# Substitutions in a minibinder against thiamine-phosphate synthase

The starting design is a helical minibinder of 69 residues that lays its second and third helices against thiamine-phosphate synthase from Shouchella clausii.

Starting design: SRRYEEFLRLVEQSPPPDQEAFRQKAEDMMENARENAAKRGGTPEEEQAALEQVYQALPRLLAGDADSF

Target: MKPFRLYAITGEEFHPGRDVVEVMEEAIQGGVDIIQLRDKTSSKKAVLEKARRLKKLAADYGIPFIVNDHIDVALAVDASGVHVGQDDLPLPEVRKLLGPDKIIGVSTHKLEEALEAEKNGADYIGVGPIFPTNSKADVVDPVTTAYIREVKEHVTIPFVAIGGIKRHNVREVIEAGAEAICVITEIVAARDVKAASQALLAAMEEASQ

Structure prediction before any mutation:
């Protein structure tokens, strides 16, 4: 898997009245170099239609297109890969379905999960949630930047920091050792999606110096 | 408005770690929704519908990007 810096995830509820493909193209033009379709509420048919359009967009720009959870949709549109969580199909089963050449990303919340994902052949891991959430249905405590430091020390596959990362806190994330970040609302809810993407990358570069 | 007052109460009950950044993001979404409605005809009914979609998204926005994989 090629190195990537800025991973954007769809969230259509955060840009009502705008086409998701338009929003994600602006993100890519701002420097996003990997995109994910995350859709937990639409019909399978609607998810498939969006995935086809987003796959074409990503292919036109030569970047990976990842489908969250929906392995069947990922196969149907020939996505670059999938992303799965700890309560989804286990990684070995996902690999059997996708074959050796597709990207599989795995969410991790503690070092044991990161090491297991690496052992089982994940192409990358998500490391989070880094910062607090206010979700009333969410009881997962933030893992903080301490978890980034643990992963950096013990894990060799690529990892991406996720969870509450904003322009104003990204410096701390990079200083802990992350080279890639993943965001939803900081990009797709922005008034100017391209400019928001550019600003995040600039902040990441500044923090790396 | 009644919806904006409901939004303020939501924030008070579950304050985000950075309230100023959250409010700015919510206001940006409201402004974007108005602008997009204007591009499509801009009737008062269309503008209100677009704003209602923003208000429906605010609990998820308040939860932030920590919504896990």
């Amino acid at each position: 898997m090629k190195p990537f810096r800025l991973y954007a995830i769809t969230g259509e509820e955060f840009h009502p009245g705008r086409d998701v493909v338009e929003v994600m193209e602006e993100a890519i033009q701002g420097g996003v170099d990997i995109i994910q379709l995350r859709d937990k509420t639409s019909s399978k048919k609607a998810v498939l239609e969006k995935a086809r359009r987003l796959k074409k967009l990503a292919a036109d720009y030569g970047i990976p297109f990842i489908v969250n959870d929906h392995i069947d949709v990922a196969l149907a549109v020939d996505a670059s890969g999938v992303h799965v969580g700890q309560d989804d199909l286990p990684l070995p089963e996902v690999r059997k379905l996708l074959g050796p050449d597709k990207i599989i990303g795995v969410s991790t919340h503690k070092l044991e999960e990161a090491l297991e994902a690496e052992k089982n052949g994940a192409d990358y891991i998500g490391v989070g949630p880094i910062f607090p959430t206010n979700s009333k249905a969410d009881v997962v405590d933030p893992v903080t930047t301490a978890y980034i430091r643990e992963v950096k020390e013990h894990v060799t596959i690529p990892f991406v920091a996720i969870g509450g990362i904003k322009r104003h806190n990204v410096r701390e994330v990079i200083e802990a050792g992350a080279e890639a970040i993943c965001v939803i609302t900081e990009i797709v809810a922005a008034r100017d999606v391209k400019a928001a993407s550019q600003a995040l990358l600039a902040a990441m570069e500044e923090a790396s110096q | 408005s009644r919806r904006y007052e409901e939004f303020l109460r939501l924030v008070e009950q579950s304050p985000p770690p950075d309230q100023e950044a959250f409010r700015q993001k919510a206001e940006d979404m409201m402004e974007n929704a108005r602008e997009n409605a204007a591009k499509r005809g801009g009737t008062p009914e269309e503008e209100q519908a677009a704003l209602e979609q923003v208000y429906q998204a605010l609990p998820r926005l308040l939860a932030g990007d920590a919504d896990s994989f």

Helix 2 of the binder runs past target F14, E186 and A189 to R191, while helix 3 meets target E13, F14, P16, N134 and T185. At the binder's tail, F69 rests among target I9, H83, G126 and I162. All structures and effects described here come from computation, not from laboratory measurement. Each candidate is compared with its parent, the best design so far.

## The helices and their adjoining loops

Q: What follows from S to P at position 14, in a binder loop, together with M to Y at position 29, in helix 2?

A: The pair is predicted to weaken binding, and the parent stays. Binder M29 lies against target F14 and A189, whereas S14 only grazes target N134 and K136. The candidate cannot be placed reliably. Tyrosine may be too bulky, or proline may restrict the loop, but their effects cannot be separated.

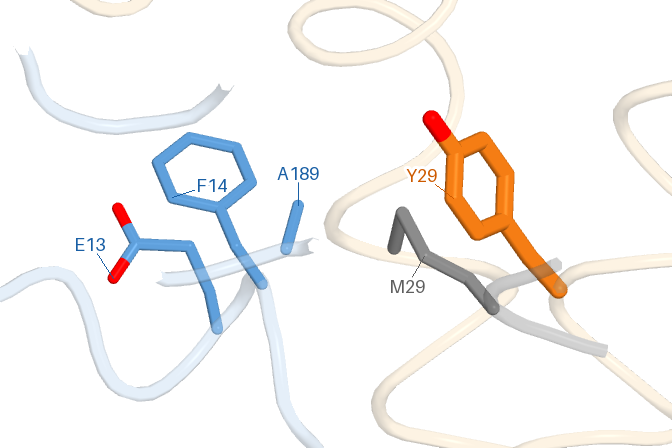
M to Y at position 29 near target E13, F14 and A189, with the old side chain gray, the new one orange and target residues blue. Only one of the repeated predictions is pictured each time, with dashes for its possible hydrogen bonds; the text counts only contacts that most of the models share.

Q: How does P to V at loop position 15 fare?

A: Predicted binding is about the same, so the parent is retained. Both residues hydrogen-bond through the backbone to target N134, which may explain the tolerance. Valine also leans on target K136, and binder Q13 and L62 gain backbone bonds to that target loop, without a clear benefit.

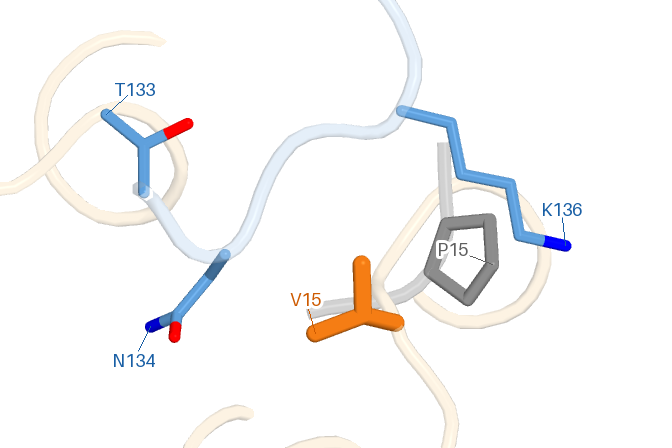
P to V at position 15, with target T133, N134 and K136.

Q: What does S to D at position 68, in the binder's tail, do?

A: The modelled interface holds level, and serine stays. Its backbone hydrogen-bonds to target R38, which the aspartate merely brushes. Placing a negative charge near an arginine does not guarantee a salt bridge.

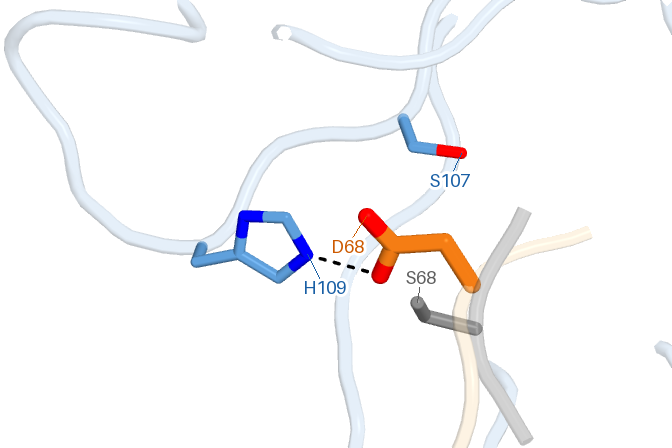
S to D at position 68, with target S107 and H109.

Q: Helix 3 takes V to L at position 54 and L to H at position 62. What results?

A: There is no clear predicted gain or loss, and neither is kept. The longer leucine at 54 settles against target P16, which valine scarcely reaches. Histidine at 62 trades packing against target N134 for a backbone hydrogen bond. Binder A33 and A50 also meet target P16, but binder D28 and E31 stop packing against target R191, so the changes may cancel.

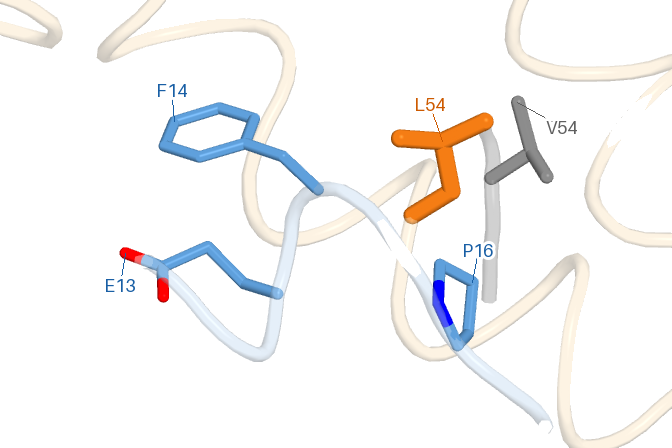
V to L at position 54, with target E13, F14 and P16.

Q: What about R to A at position 60 with L to T at position 62, on the same helix?

A: Together they are predicted to destabilize the complex and are set aside. In the parent, R60 forms a salt bridge with target E13, though near the like charge of target R38, and L62 rests on target N134. The candidate has no dependable pose. Shortening both side chains may remove too much contact surface, but neither can be blamed alone.

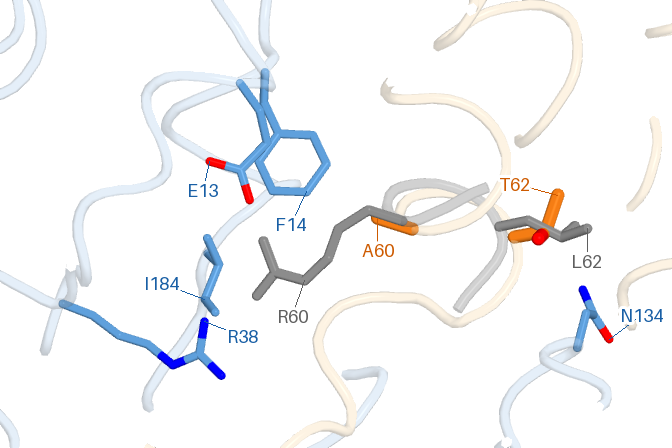
R to A at position 60 and L to T at position 62, with target E13, F14, R38, N134 and I184.

Q: Consider E to L at position 31, in helix 2, with L to R at position 61, in helix 3. How does the complex respond?

A: The predicted loss is large, and the parent stands. Binder E31 pairs with target R191, and binder L61 nestles against target F14 and T185. No trustworthy placement emerges for the candidate. Leucine cannot keep the salt bridge, and arginine brings charge to a largely nonpolar contact; either or both could be responsible.

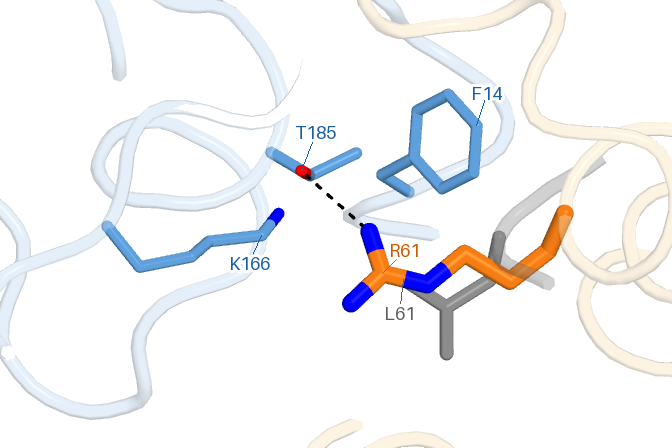
L to R at position 61, with target F14, K166 and T185.

Q: What is the effect of K to A at position 25, in helix 2?

A: Predicted binding hardly moves, and lysine remains. Alanine gives up the salt bridge to target E186 and most of the contact with target A189. The charge pair may be worth little because forming it costs both partners some interaction with water.

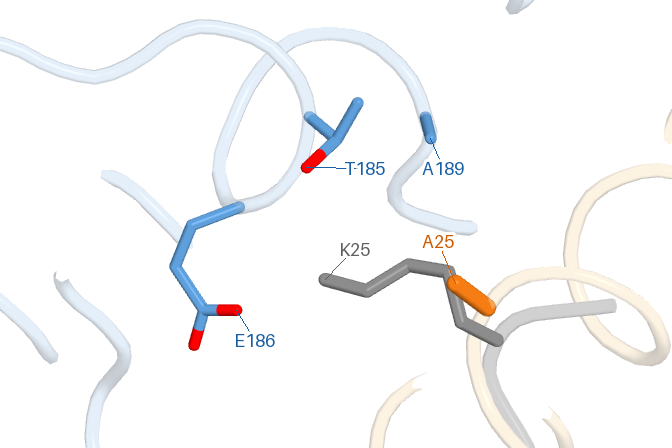
K to A at position 25, with target T185, E186 and A189.

Q: And D to N at position 65, in the loop after helix 3?

A: The modelled interface deteriorates, so aspartate is retained. Binder D65 has no consistent target contact in the parent, and the candidate's pose is uncertain. The substitution removes a charge while preserving size, but the contacts do not explain the result.

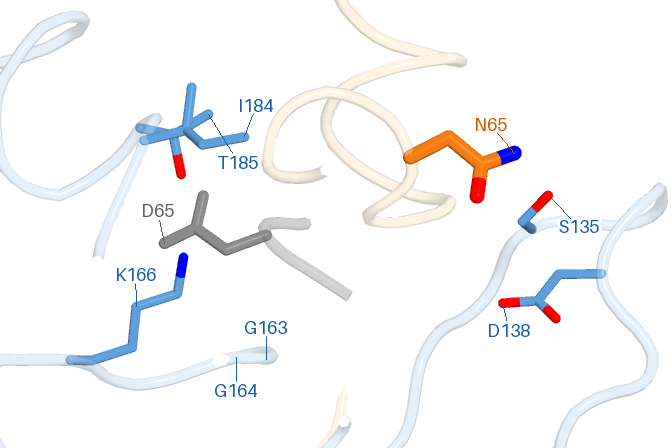
D to N at position 65, with the candidate laid onto the parent's pose near target S135, G163, G164, K166 and I184.

Q: What happens with P to G at position 17, at the start of helix 2?

A: This is predicted to strengthen binding greatly, and the candidate becomes the parent. Proline sits against target P132, whereas glycine makes a backbone hydrogen bond to target H168. Binder E6 gains a salt bridge with target K136, binder L10 packs against that lysine, and binder S14 bonds to target N134, although binder L61 leaves target F14. Glycine has the backbone NH and flexibility that proline lacks, which plausibly lets the whole region settle differently.

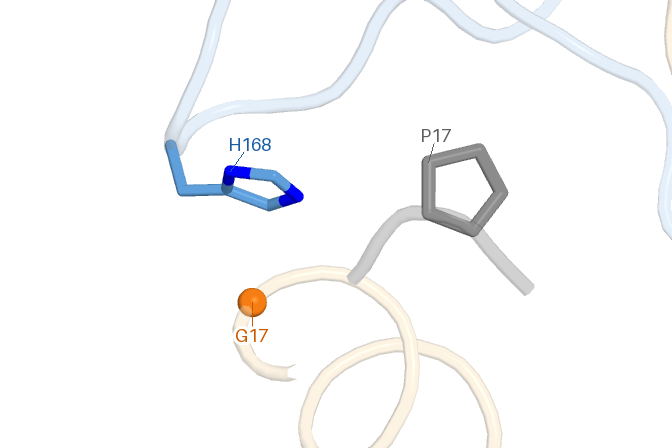
P to G at position 17 beside target H168, with the old binder laid onto the new pose.

## Helix 1 and the tail

Q: With binder G17 in place, what does L to R at position 10, in helix 1, bring?

A: The complex is predicted to be about as stable as before, and leucine stays. Either residue bonds through its backbone to target N134 and lies along target K136, suggesting that arginine's long stem can stand in for leucine. The salt bridge from binder E6 to target K136 disappears at no evident cost.

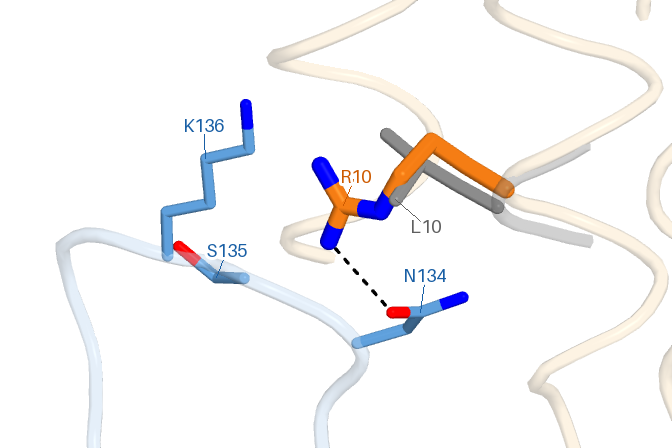
L to R at position 10, with target N134, S135 and K136.

Q: How does the tail take F to I at position 69?

A: Predicted binding is essentially unchanged, and phenylalanine is retained. Its ring contacts target H83, S107 and I162, of which isoleucine keeps only I162. Binder S68 gains packing and a hydrogen bond with target R38, perhaps compensating for the smaller side chain.

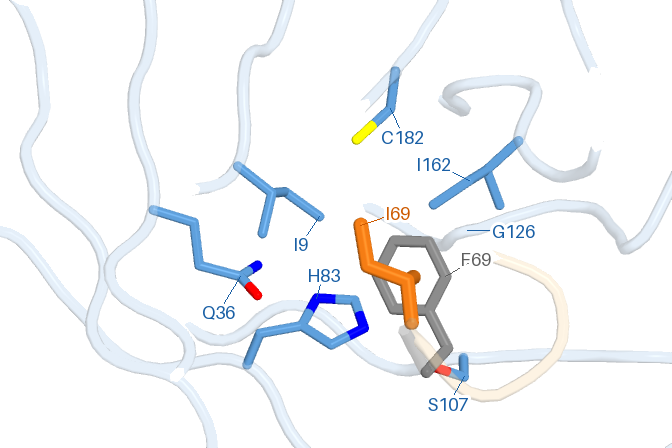
F to I at position 69, with target I9, Q36, H83, S107, I162 and C182.

## Across the three helices

Q: Helix 2 receives A to S at position 21 and N to A at position 36. What is the outcome?

A: The modelled interface improves, and both substitutions are carried forward. Position 21 stays against target K166, while position 36 shifts from target R18 to target G17. Binder K25 gains a hydrogen bond to target T185, and binder D28 one to the backbone of target R191, though binder E31 loses its salt bridge. Helix 2 may seat better, but neither substitution can take the credit alone.

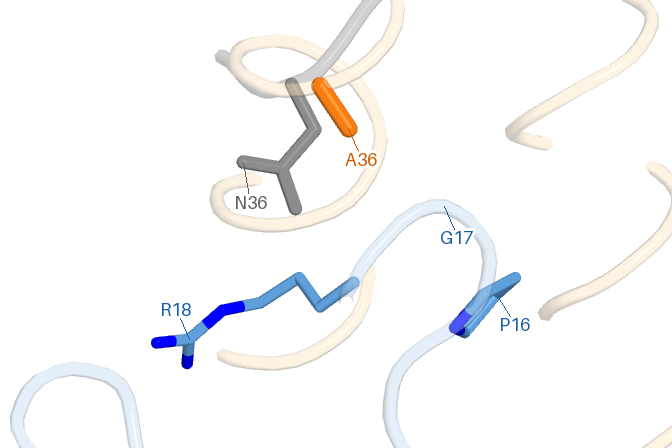
N to A at position 36, with target P16, G17 and R18.

Q: On this parent, what comes of L to R at position 10?

A: The prediction is again about level, so leucine remains. Here it only skims target K136, while arginine hydrogen-bonds with target N134. At target R191, binder E31 regains its salt bridge as binder N32 loses a hydrogen bond. Polar contacts appear to be rearranged without net benefit.

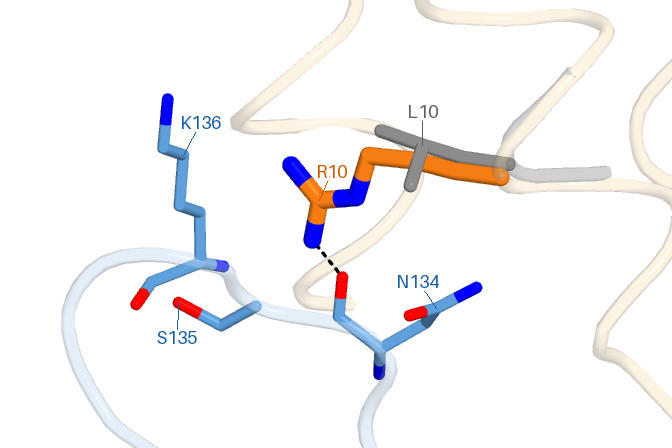
L to R at position 10, beside target N134, S135 and K136.

Q: And K to A at position 25 on the same parent?

A: Binding is predicted to stay much the same, and the parent is kept. Lysine now hydrogen-bonds to target T185 as well as pairing with target E186; alanine just grazes target A189. The salt bridge from binder D18 to target K166 also goes, while binder L10 gains a backbone bond to target N134. Even a well-connected side chain can apparently be dispensable.

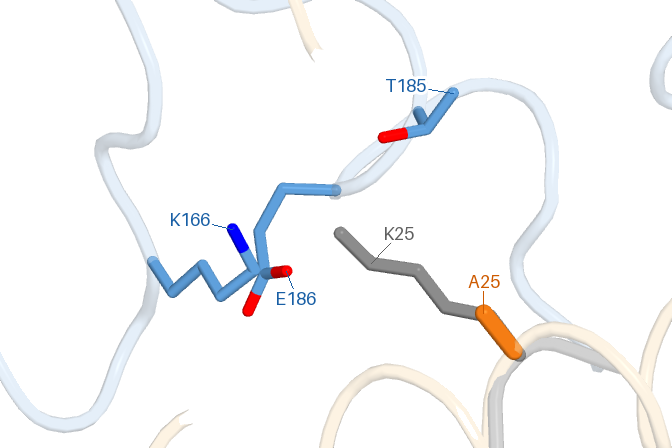
K to A at position 25, beside target K166, T185 and E186.

## The face of helix 3

Q: What does A to L at position 50 do?

A: It is predicted to stabilize the complex, making this the new parent. Alanine hardly reaches target P16, whereas leucine covers both P16 and G17 of the target. The larger nonpolar side chain probably suits a proline ring and the exposed backbone of a glycine. Binder L10 also gains a backbone bond to target N134, as binder F22 loses contact there.

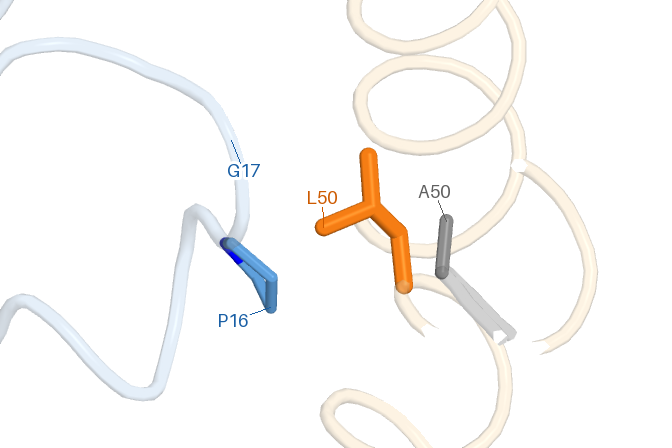
A to L at position 50, with target P16 and G17.

Q: How does R to I at position 60 compare?

A: The modelled interface is about equal, and arginine stays. Isoleucine keeps the packing against target F14 but loses both the salt bridge with target E13 and the like-charge approach to target R38. Those electrostatic changes may offset each other.

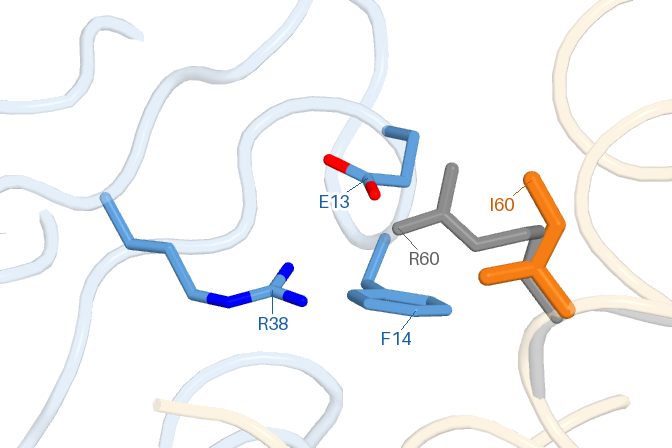
R to I at position 60, with target E13, F14 and R38.

Q: What results from A to K at position 57 with L to Q at position 62?

A: The pair brings a predicted loss and is not kept. Alanine at 57 touches target E13 and F14, while lysine keeps only E13 and forms no salt bridge. Glutamine at 62 loses the backbone-to-backbone bond with target N134. Binder L10 and S14 lose their bonds to that residue too, and binder S21 leaves target K166. This suggests a wider shift in seating, which either substitution could cause.

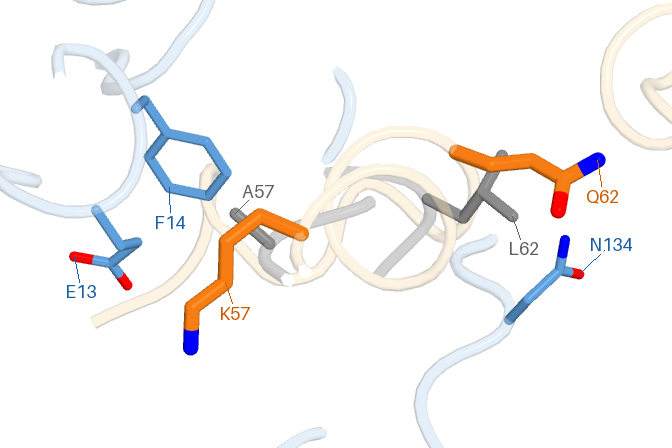
A to K at position 57 and L to Q at position 62, with target E13, F14 and N134.

## The whole interface

The best design carries P to G at position 17, A to S at position 21, N to A at position 36 and A to L at position 50. It is predicted to bind far better than the start, with a confidently modelled interface.

Its sequence: SRRYEEFLRLVEQSPPGDQESFRQKAEDMMENAREAAAKRGGTPEEEQALLEQVYQALPRLLAGDADSF

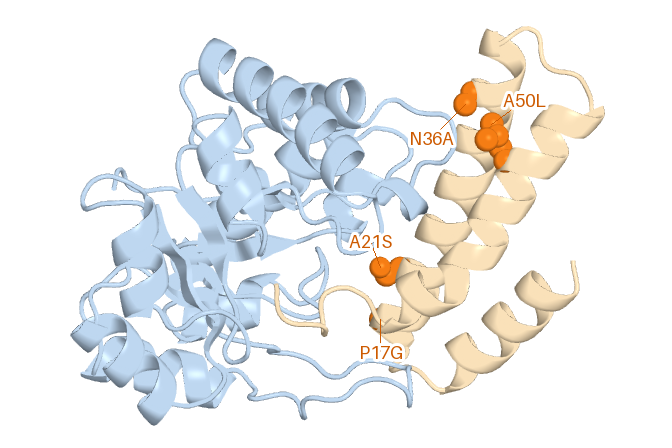
The final complex, with the target pale blue, the binder pale orange and side chains that differ from the start as orange spheres.

For this target, the predictions favor glycine at binder position 17, with its backbone bonded to target H168, and a sizeable nonpolar residue such as leucine at 50, over target P16 and G17. Serine at 21 and alanine at 36 are favored as a pair. Around these, the modelled interface rests on nonpolar binder M29, A57 and L61 near target F14, T185 and A189, on hydrogen bonds from positions 10, 14 and 62 to target N134, and on acidic or polar residues at 28, 31, 32 and 35 facing target R191. Aspartate is preferred to asparagine at 65, where in the final model it bonds to the backbone of target I184.

Positions 10, 15, 25, 60, 68 and 69 tolerate the single substitutions tried, so a salt bridge or extra contact alone says little about predicted affinity. The predictions argue against proline at 17 and against these combinations, whose members are not isolated: proline at 14 with tyrosine at 29, alanine at 60 with threonine at 62, lysine at 57 with glutamine at 62 and, most strongly, leucine at 31 with arginine at 61.